User: The target is the phage gp6-like head-tail connector protein: MTVTVDDLLDQLSEDDDRKPQLQIYFDTAKAYVKNAVSSDTVDAPFFSVENVSSIYDVAVLSYSMDLWINRSTTMPPTTAVDHMVGQLRGLYSSWKEAQDGQNLQTE

The starting binder is a nanobody, numbered sequentially along its chain: EVQLVESGGGLVQPGRSLTLSCAASGRTSITRGAGWYRQAPGKQRELVAAIILGNINYADSVKGRFTISRDNAKNSIYLQMNSLRPEDTALYYCARLRIYSYTARYWGQGTQVTVSS

In silico complex, binder last:
Amino acid sequence: MTVTVDDLLDQLSEDDDRKPQLQIYFDTAKAYVKNAVSSDTVDAPFFSVENVSSIYDVAVLSYSMDLWINRSTTMPPTTAVDHMVGQLRGLYSSWKEAQDGQNLQTE
Amino acid sequence: EVQLVESGGGLVQPGRSLTLSCAASGRTSITRGAGWYRQAPGKQRELVAAIILGNINYADSVKGRFTISRDNAKNSIYLQMNSLRPEDTALYYCARLRIYSYTARYWGQGTQVTVSS
Repeated sequence: MTVTVDDLLDQLSEDDDRKPQLQIYFDTAKAYVKNAVSSDTVDAPFFSVENVSSIYDVAVLSYSMDLWINRSTTMPPTTAVDHMVGQLRGLYSSWKEAQDGQNLQTE
Repeated sequence: EVQLVESGGGLVQPGRSLTLSCAASGRTSITRGAGWYRQAPGKQRELVAAIILGNINYADSVKGRFTISRDNAKNSIYLQMNSLRPEDTALYYCARLRIYSYTARYWGQGTQVTVSS
């Protein structure tokens, strides 16, 4: 299982009243991190790979918090988030090479 | 509202085993970030074991004897306590931990573990 907006609520000590507003920032961060690695829907299984999903979850949570704190849906990521996206892009390159050259893709 | 309910405490002889359970109700997911803490009389509450995403951490005093685990489907965590000693006697709490800061968001009421002849 991956992080959800409920994890963001807990991280920020917020209640359900804030959930619709926090969902906007969470979805924005999630889309950004995912698309910064690959916008191709065929690559969705990459984000569920064991060592990938933990890095992805922390990046999404961290960026969600940054967007919320600044009340912005367009603020660029911090250096910390950029470093995590860089790690994900490195892992993606290796994963994609294995998919393209070795095996049928699995879901 | 969120509730954490511990169970499985009791009186056991030294060297025996006990399994604690903690179930979360409400919207929170204890299995993505949680821990077991304990507090003996006159002492500060201390971390026993934590599980946050893919990472598990144990207090040195319990390494090799205690094992934390989780069941995502039941929104529950467990603490298997083997080779119990009198110094393990304490009130044991589960906590939902914030993933980013590792601080407690919610606490249970606690379950007493007493290790005595």

Reply: Every structure and binding outcome here is predicted from a modelled interface, not measured.

User: Would you expect R96N to destabilise the binder–target complex?

Reply: Yes, the complex is predicted to be less stable. The mutation removes a positive charge from the binder's CDR3, but neither version can be placed reliably on the target, so contacts cannot explain the result. The starting design remains the parent.

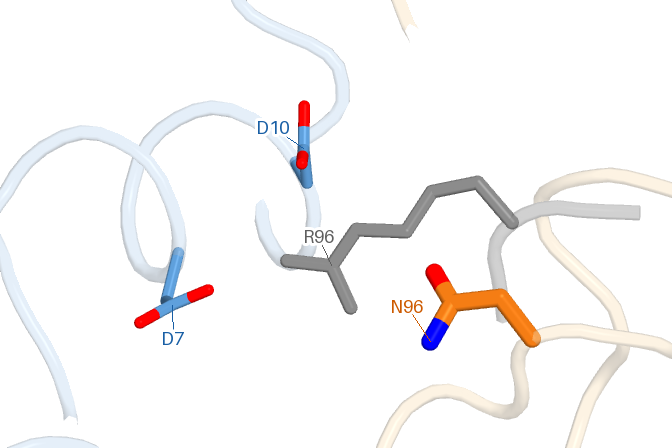
R96N with target Asp7 and Asp10, showing the old side chain in gray, the new one in orange and target residues in blue. Here and below, any dashes link polar atoms that lie close in one sampled model; only those that persist from model to model count as bonds in the text.

User: After R32N, does binding go down?

Reply: No, predicted binding goes up instead. Where the parent has no clear docking position, this candidate sets Asn32 of CDR1 against target Asp7, hydrogen bonding to it and to the backbone of target Thr2. A short, neutral amide may fit here more easily than a long arginine. R32N is carried forward.

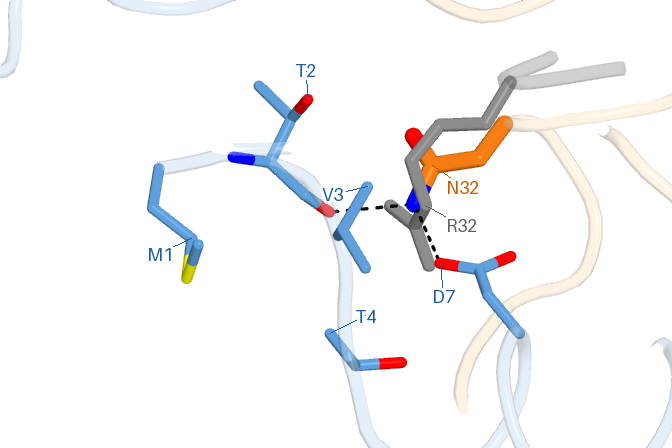
R32N with target Thr2, Val3, Thr4 and Asp7.

User: Is Y100L likely to make the binder stickier?

Reply: Yes, it is predicted to be much stickier. In CDR3, Leu100 keeps the tyrosine's backbone hydrogen bond to target Gln11 and its packing against Gln11, Leu61, Ser62 and Met65. It gives up contact with target Val58 and hydrogen bonds to the Val58 and Ser62 backbones, while binder Arg105 loses one to the target's Leu9 backbone. A compact aliphatic group presumably suits this largely nonpolar helical patch well enough to outweigh those losses. Y100L joins the parent.

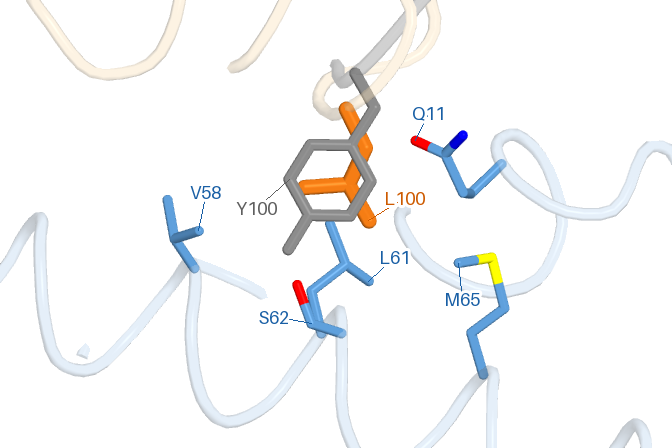
Y100L with target Gln11, Val58, Leu61, Ser62 and Met65.

User: Is L100F an upgrade or a downgrade?

Reply: A predicted downgrade, so leucine stays. Phe100 keeps the leucine's contacts and reaches target Val58, as tyrosine does. Binder Asn32 gains contact with target Thr2, but binder Thr28 and Arg98 stop packing against target Asp6 and Asp10, respectively. The ring may be nudging the loops out of place.

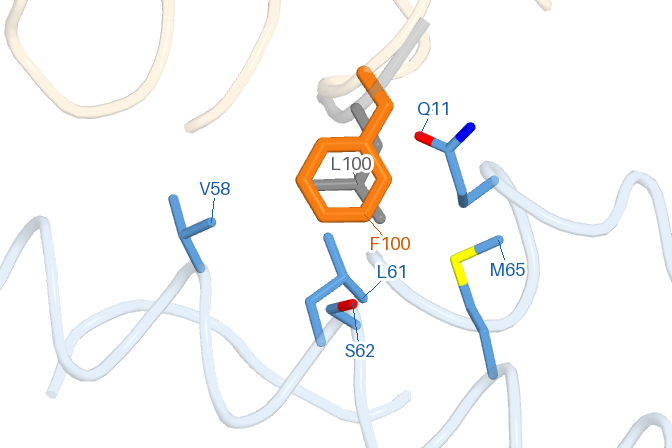
L100F with target Gln11, Val58, Leu61, Ser62 and Met65.

User: Would R27S destabilise the complex?

Reply: No, computed stability stays about the same. Arg27 in CDR1 forms salt bridges with target Asp10 and Asp16 and rests against Leu9, whereas serine only grazes target Asp6. Those bridges apparently add little, perhaps because the charges interact just as well with water. The parent keeps Arg27.

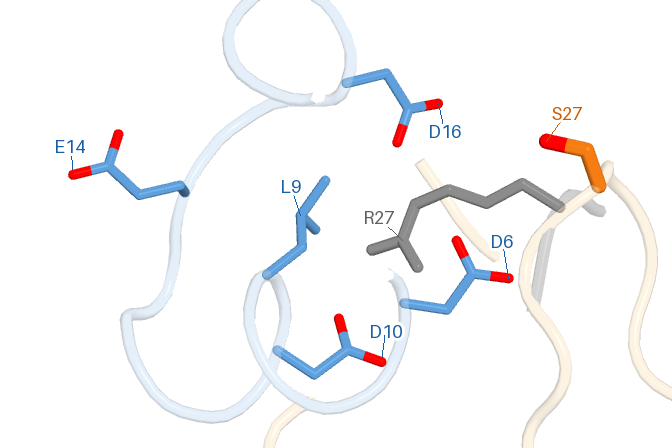
R27S with target Asp6, Leu9, Asp10 and Asp16.

User: Does binding drop after A34G+S101D?

Reply: No, it is predicted to rise. Binder position 34 in CDR1 has no lasting target contact either way, and position 101 in CDR3 only brushes target Gln11 before and after.

The changes lie elsewhere. Binder Arg105 gains a salt bridge to target Asp15, binder Arg27 settles against target Asp6, and binder Thr28 trades packing on Asp6 for a hydrogen bond to target Asp10. The binder's Glu1 loses its backbone hydrogen bond to target Asp16. This suggests an indirect adjustment of the loops, which cannot be credited to either mutation alone. Both enter the parent.

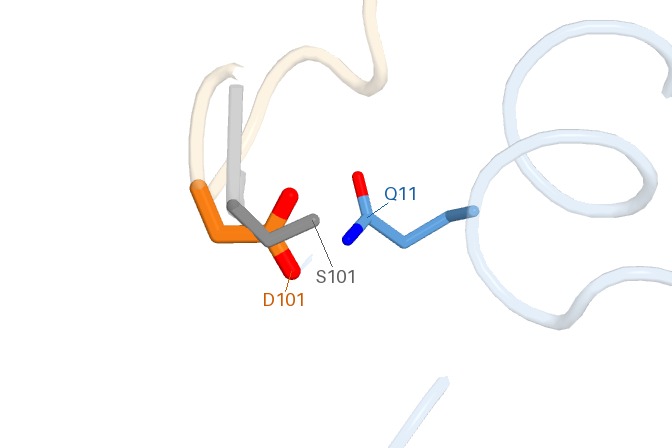
S101D with target Gln11.

User: Should T28H make the binder stickier?

Reply: No, it is expected to be less sticky, and the parent stands. His28 in CDR1 still hydrogen bonds to target Asp10 and adds packing against Asp6 and Asp10. The contacts do not explain the decline, though the ring may be awkward to accommodate.

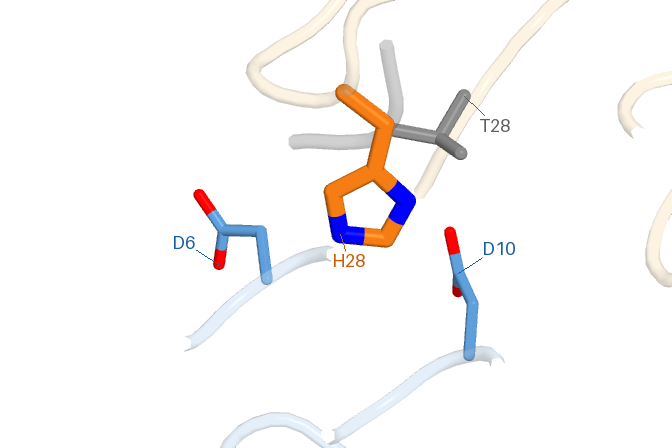
T28H with target Asp6 and Asp10.

User: For binding, is D101Y a step up or down?

Reply: A step down in the predictions, so Asp101 stays. Tyrosine skims target Met65 as well as Gln11 without gripping either, and binder Arg98 loses its packing against target Asp10. The added bulk seems to bring little in return.

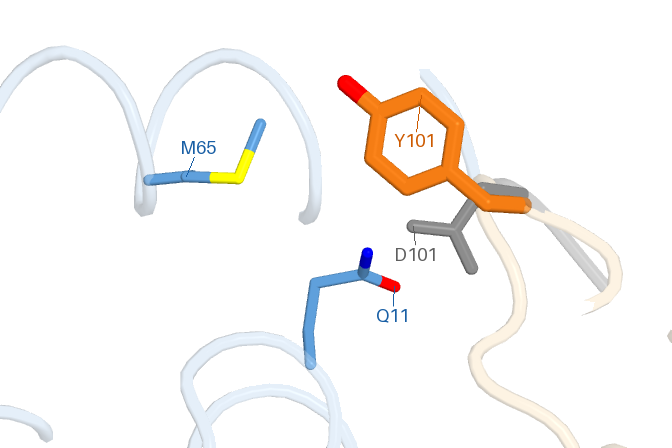
D101Y with target Gln11 and Met65.

User: Would you expect a less stable complex with R96K?

Reply: No, modelled stability is roughly level. Arg96 in CDR3 forms salt bridges with target Asp7 and Asp10. Lysine keeps the Asp7 bridge and still lies against Asp10. Given the poorer result for asparagine in the starting design, positive charge may matter more here than exact shape. The parent retains arginine.

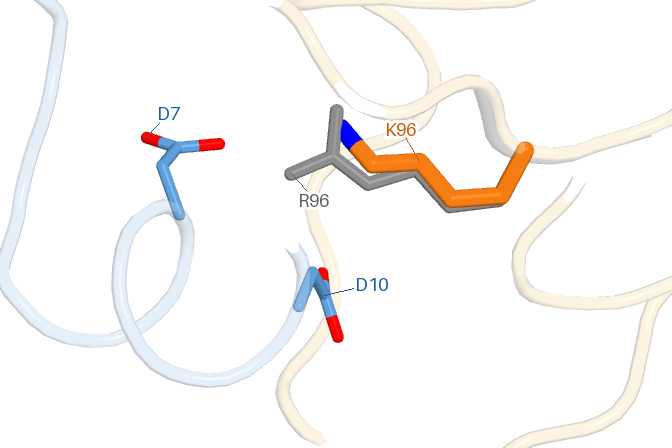
R96K with target Asp7 and Asp10.

User: After Y106K, does binding go down?

Reply: Yes, predicted binding falls sharply. Tyr106 in CDR3 makes only glancing contact with target Asp10 and Asp15, and lysine makes none that persists. Packing also disappears between binder Asn32 and target Asp7, binder Arg96 and target Asp10, and binder Leu100 and target Ser62. The tyrosine, which stays, may support the loop's shape in a way that extra positive charge cannot replace.

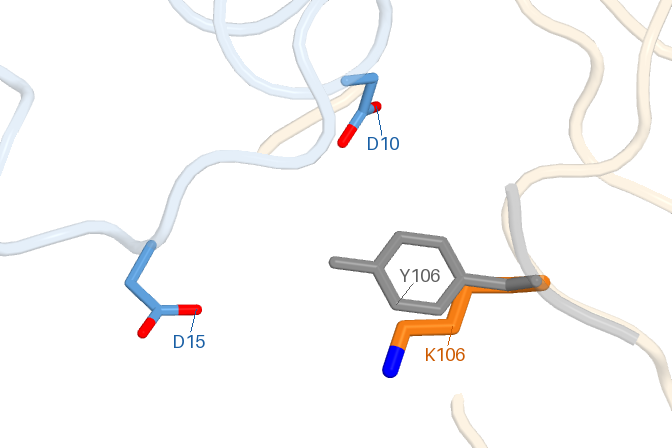
Y106K with target Asp10 and Asp15.

User: Is L100F likely to be stickier now that the parent carries A34G+S101D?

Reply: No, this candidate is predicted to be far less sticky and is set aside. Phenylalanine again adds target Val58 to the leucine's contacts, and binder Arg98 again stops packing against target Asp10. The ring may be too bulky, although these small changes do not account for the size of the drop.

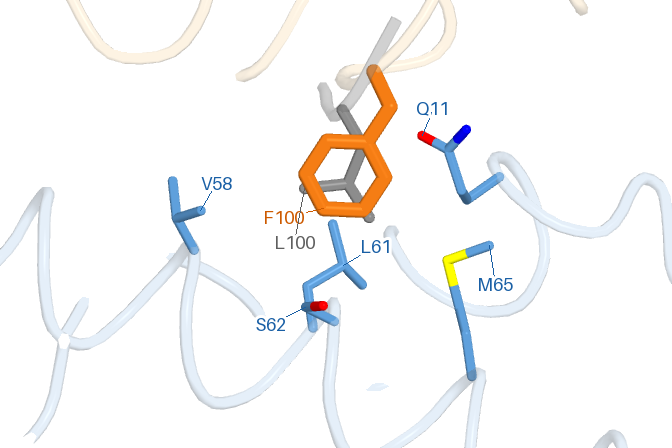
L100F with target Gln11, Val58, Leu61, Ser62 and Met65.

User: Is R27H+R98Y an upgrade or a downgrade?

Reply: A large predicted downgrade, with no dependable binding arrangement. In the parent, Arg27 pairs with target Asp10 and Asp16, while Arg98 in CDR3 lies against target Asp10 and Gln11 and hydrogen bonds to Ser13 and the Asp10 backbone. The earlier tolerance of R27S casts suspicion on R98Y, but this candidate cannot separate the two mutations. Both arginines stay.

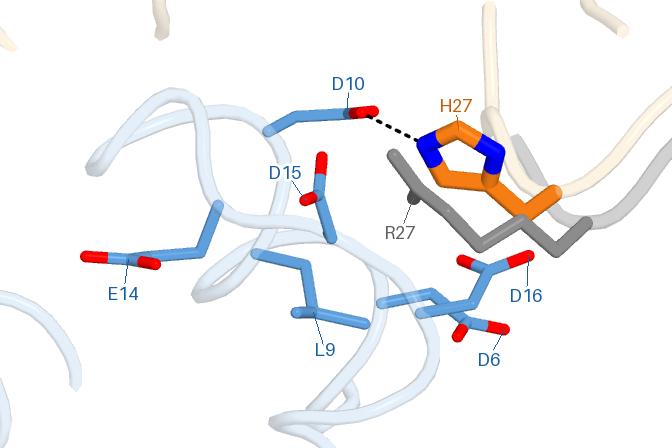
R27H with target Asp6, Leu9, Asp10, Glu14 and Asp16.

User: Would R96Y+R105K destabilise the complex?

Reply: Yes, severely, according to the prediction. Tyr96 still touches target Asp10 but replaces the arginine's salt bridges with a hydrogen bond to Asp7. Lys105, also in CDR3, keeps the bridge to target Asp10 but loses Ser13, Glu14 and Asp15. Binder Tyr106 gains packing and a hydrogen bond with target Asp10. Reduced charge pairing probably outweighs that gain, though each mutation's share is unknown. The parent is unchanged.

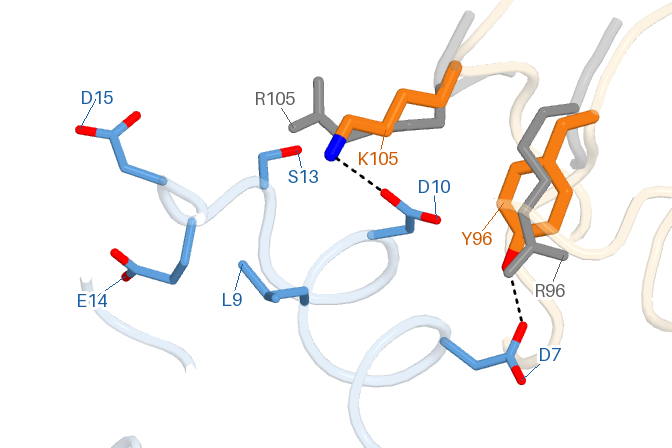
R96Y+R105K with target Asp7, Asp10, Ser13, Glu14 and Asp15.

User: Does binding fall with L53P?

Reply: Yes, computed binding falls, so Leu53 stays. This CDR2 leucine rests on target Val3, whereas proline only grazes Thr2, Val3, Ser54 and Asp57. Binder Arg98 also loses its packing against target Asp10. Proline's shorter reach or its constrained backbone could be responsible.

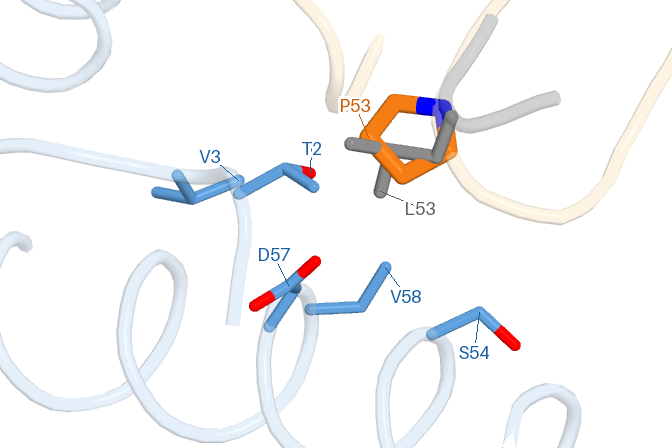
L53P with target Thr2, Val3, Ser54 and Asp57.

User: Is L100M likely to make the binder stickier?

Reply: No, it is predicted to be less sticky. Methionine preserves the contacts with target Gln11, Leu61 and Ser62 but loses Met65. Being hydrophobic seems insufficient here, and branched leucine may fill the patch better than a flexible, unbranched chain. The parent keeps Leu100.

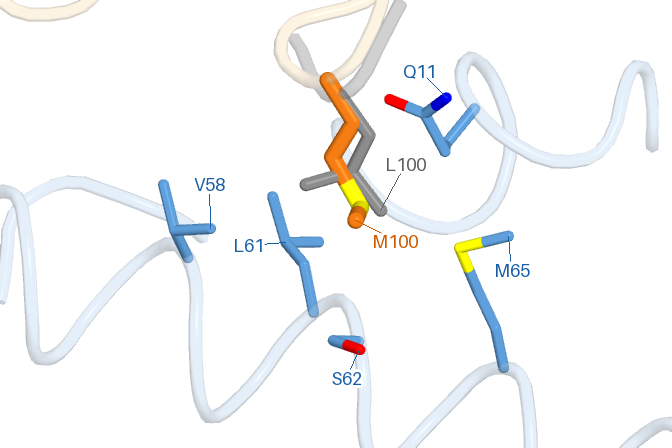
L100M with target Gln11, Leu61, Ser62 and Met65.

User: Is the T28M candidate an upgrade or a downgrade?

Reply: A modelled downgrade. Methionine loses the threonine's hydrogen bond to target Asp10 and hardly meets that residue. Binder Asn32 shifts its packing from target Asp7 to Thr2, and binder Arg105 loses its bridge to target Asp15. With histidine also faring worse, this position appears to prefer something both small and polar. Thr28 stays.

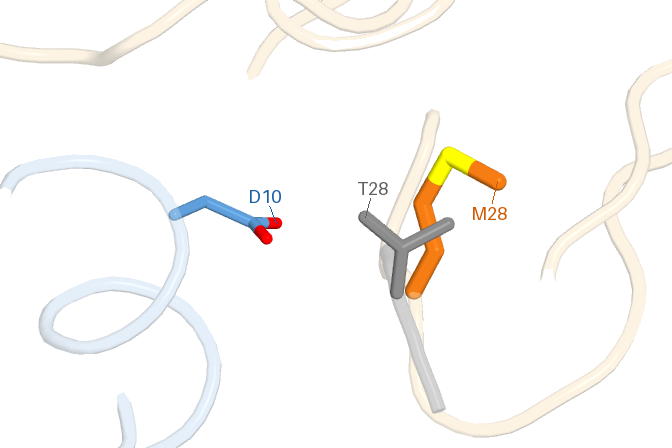
T28M with target Asp10.

User: Would you expect L100I+R105Y to destabilise the complex?

Reply: Yes, the predicted destabilisation is large, and neither mutation is kept. They alter both the leucine on the target's nonpolar patch and the arginine bridging target Asp10 and Asp15. The candidate's placement is too uncertain to read new contacts, and this pair alone cannot show which mutation is responsible.

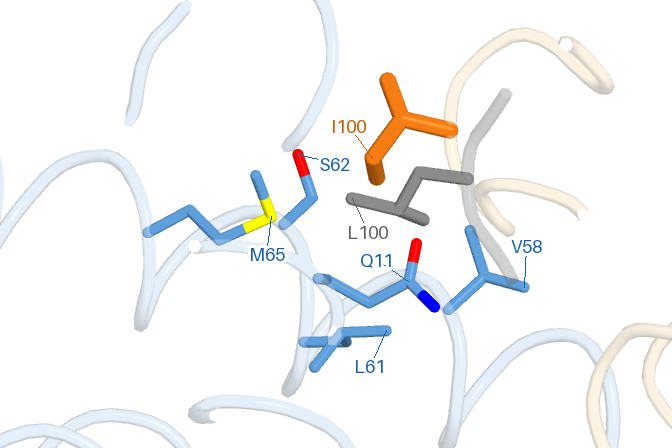
L100I with target Gln11, Val58, Leu61, Ser62 and Met65.

User: After I99M, does binding go down?

Reply: Yes, it is expected to weaken, so Ile99 stays in CDR3. Methionine keeps the packing against target Asp7 and Leu61 and the backbone hydrogen bond to Gln11, and also reaches Val3. However, binder Arg98 no longer packs against target Asp10, so the longer chain may unsettle its neighbour.

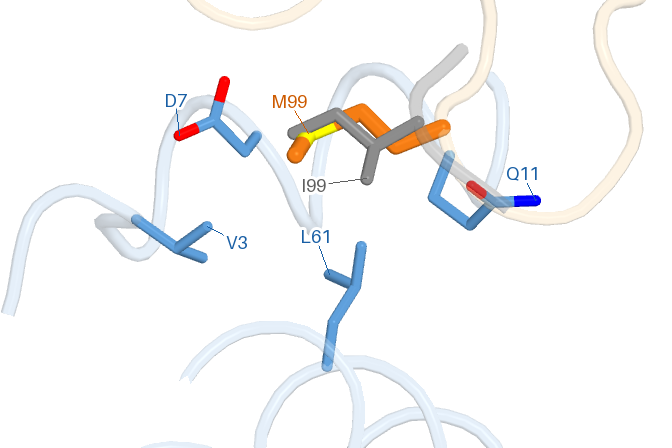
I99M with target Val3, Asp7, Gln11 and Leu61.

User: Is R105Y by itself likely to make the binder stickier?

Reply: No, it is predicted to be far less sticky, and Arg105 stays. Tyrosine touches and hydrogen bonds to target Asp10, but loses the salt bridges to Asp10 and Asp15, the Ser13 contact and the hydrogen bond to the Glu14 backbone. Binder Arg96 also loses packing against target Asp10. A neutral ring seems a poor match for this acidic stretch. R105Y could therefore explain the L100I+R105Y result, leaving the effect of isoleucine unknown.

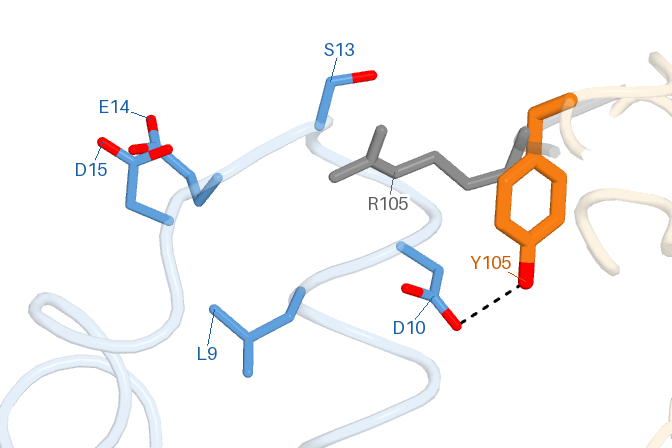
R105Y with target Asp10, Ser13, Glu14 and Asp15.

User: Which design comes out best overall?

Reply: The one carrying R32N+A34G+Y100L+S101D, which has a confidently modelled interface and is predicted to bind far better than the start: EVQLVESGGGLVQPGRSLTLSCAASGRTSITNGGGWYRQAPGKQRELVAAIILGNINYADSVKGRFTISRDNAKNSIYLQMNSLRPEDTALYYCARLRILDYTARYWGQGTQVTVSS

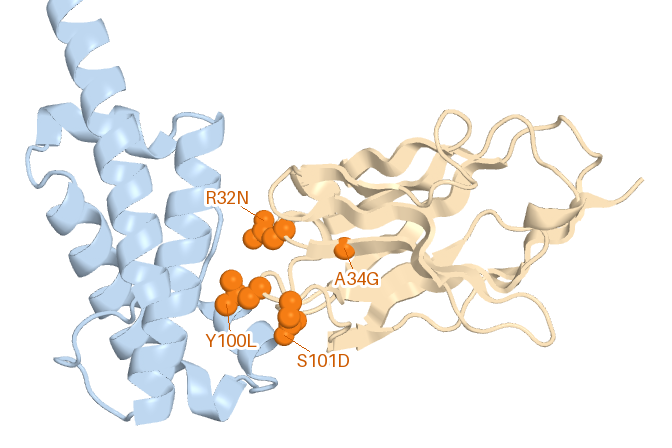
The whole final complex, with the target pale blue, the binder pale orange and side chains that differ from the start as orange spheres.

User: What does this target want from a binder?

Reply: The predictions favour positive charges and hydrogen bond donors facing the target's acidic stretch around Asp7, Asp10 and Asp15. On the binder, that means arginine at 105, arginine or lysine at 96, and probably arginine at 98. Small polar residues, Thr28 and Asn32, complete this network, while Arg27 seems to matter less than its contacts suggest.

They also favour branched aliphatic side chains on the nonpolar surfaces: binder Leu100 against target Leu61 and Met65, binder Ile99 beside it, and binder Leu53 against target Val3. The binder's Tyr106 and its Gly34 and Asp101 pair appear to help indirectly.

The changes to avoid, on these predictions, are aromatic rings or methionine at 100, methionine at 99, bulky residues at 28 or 101, proline at 53, lysine at 106, and loss of positive charge at 96 or 105.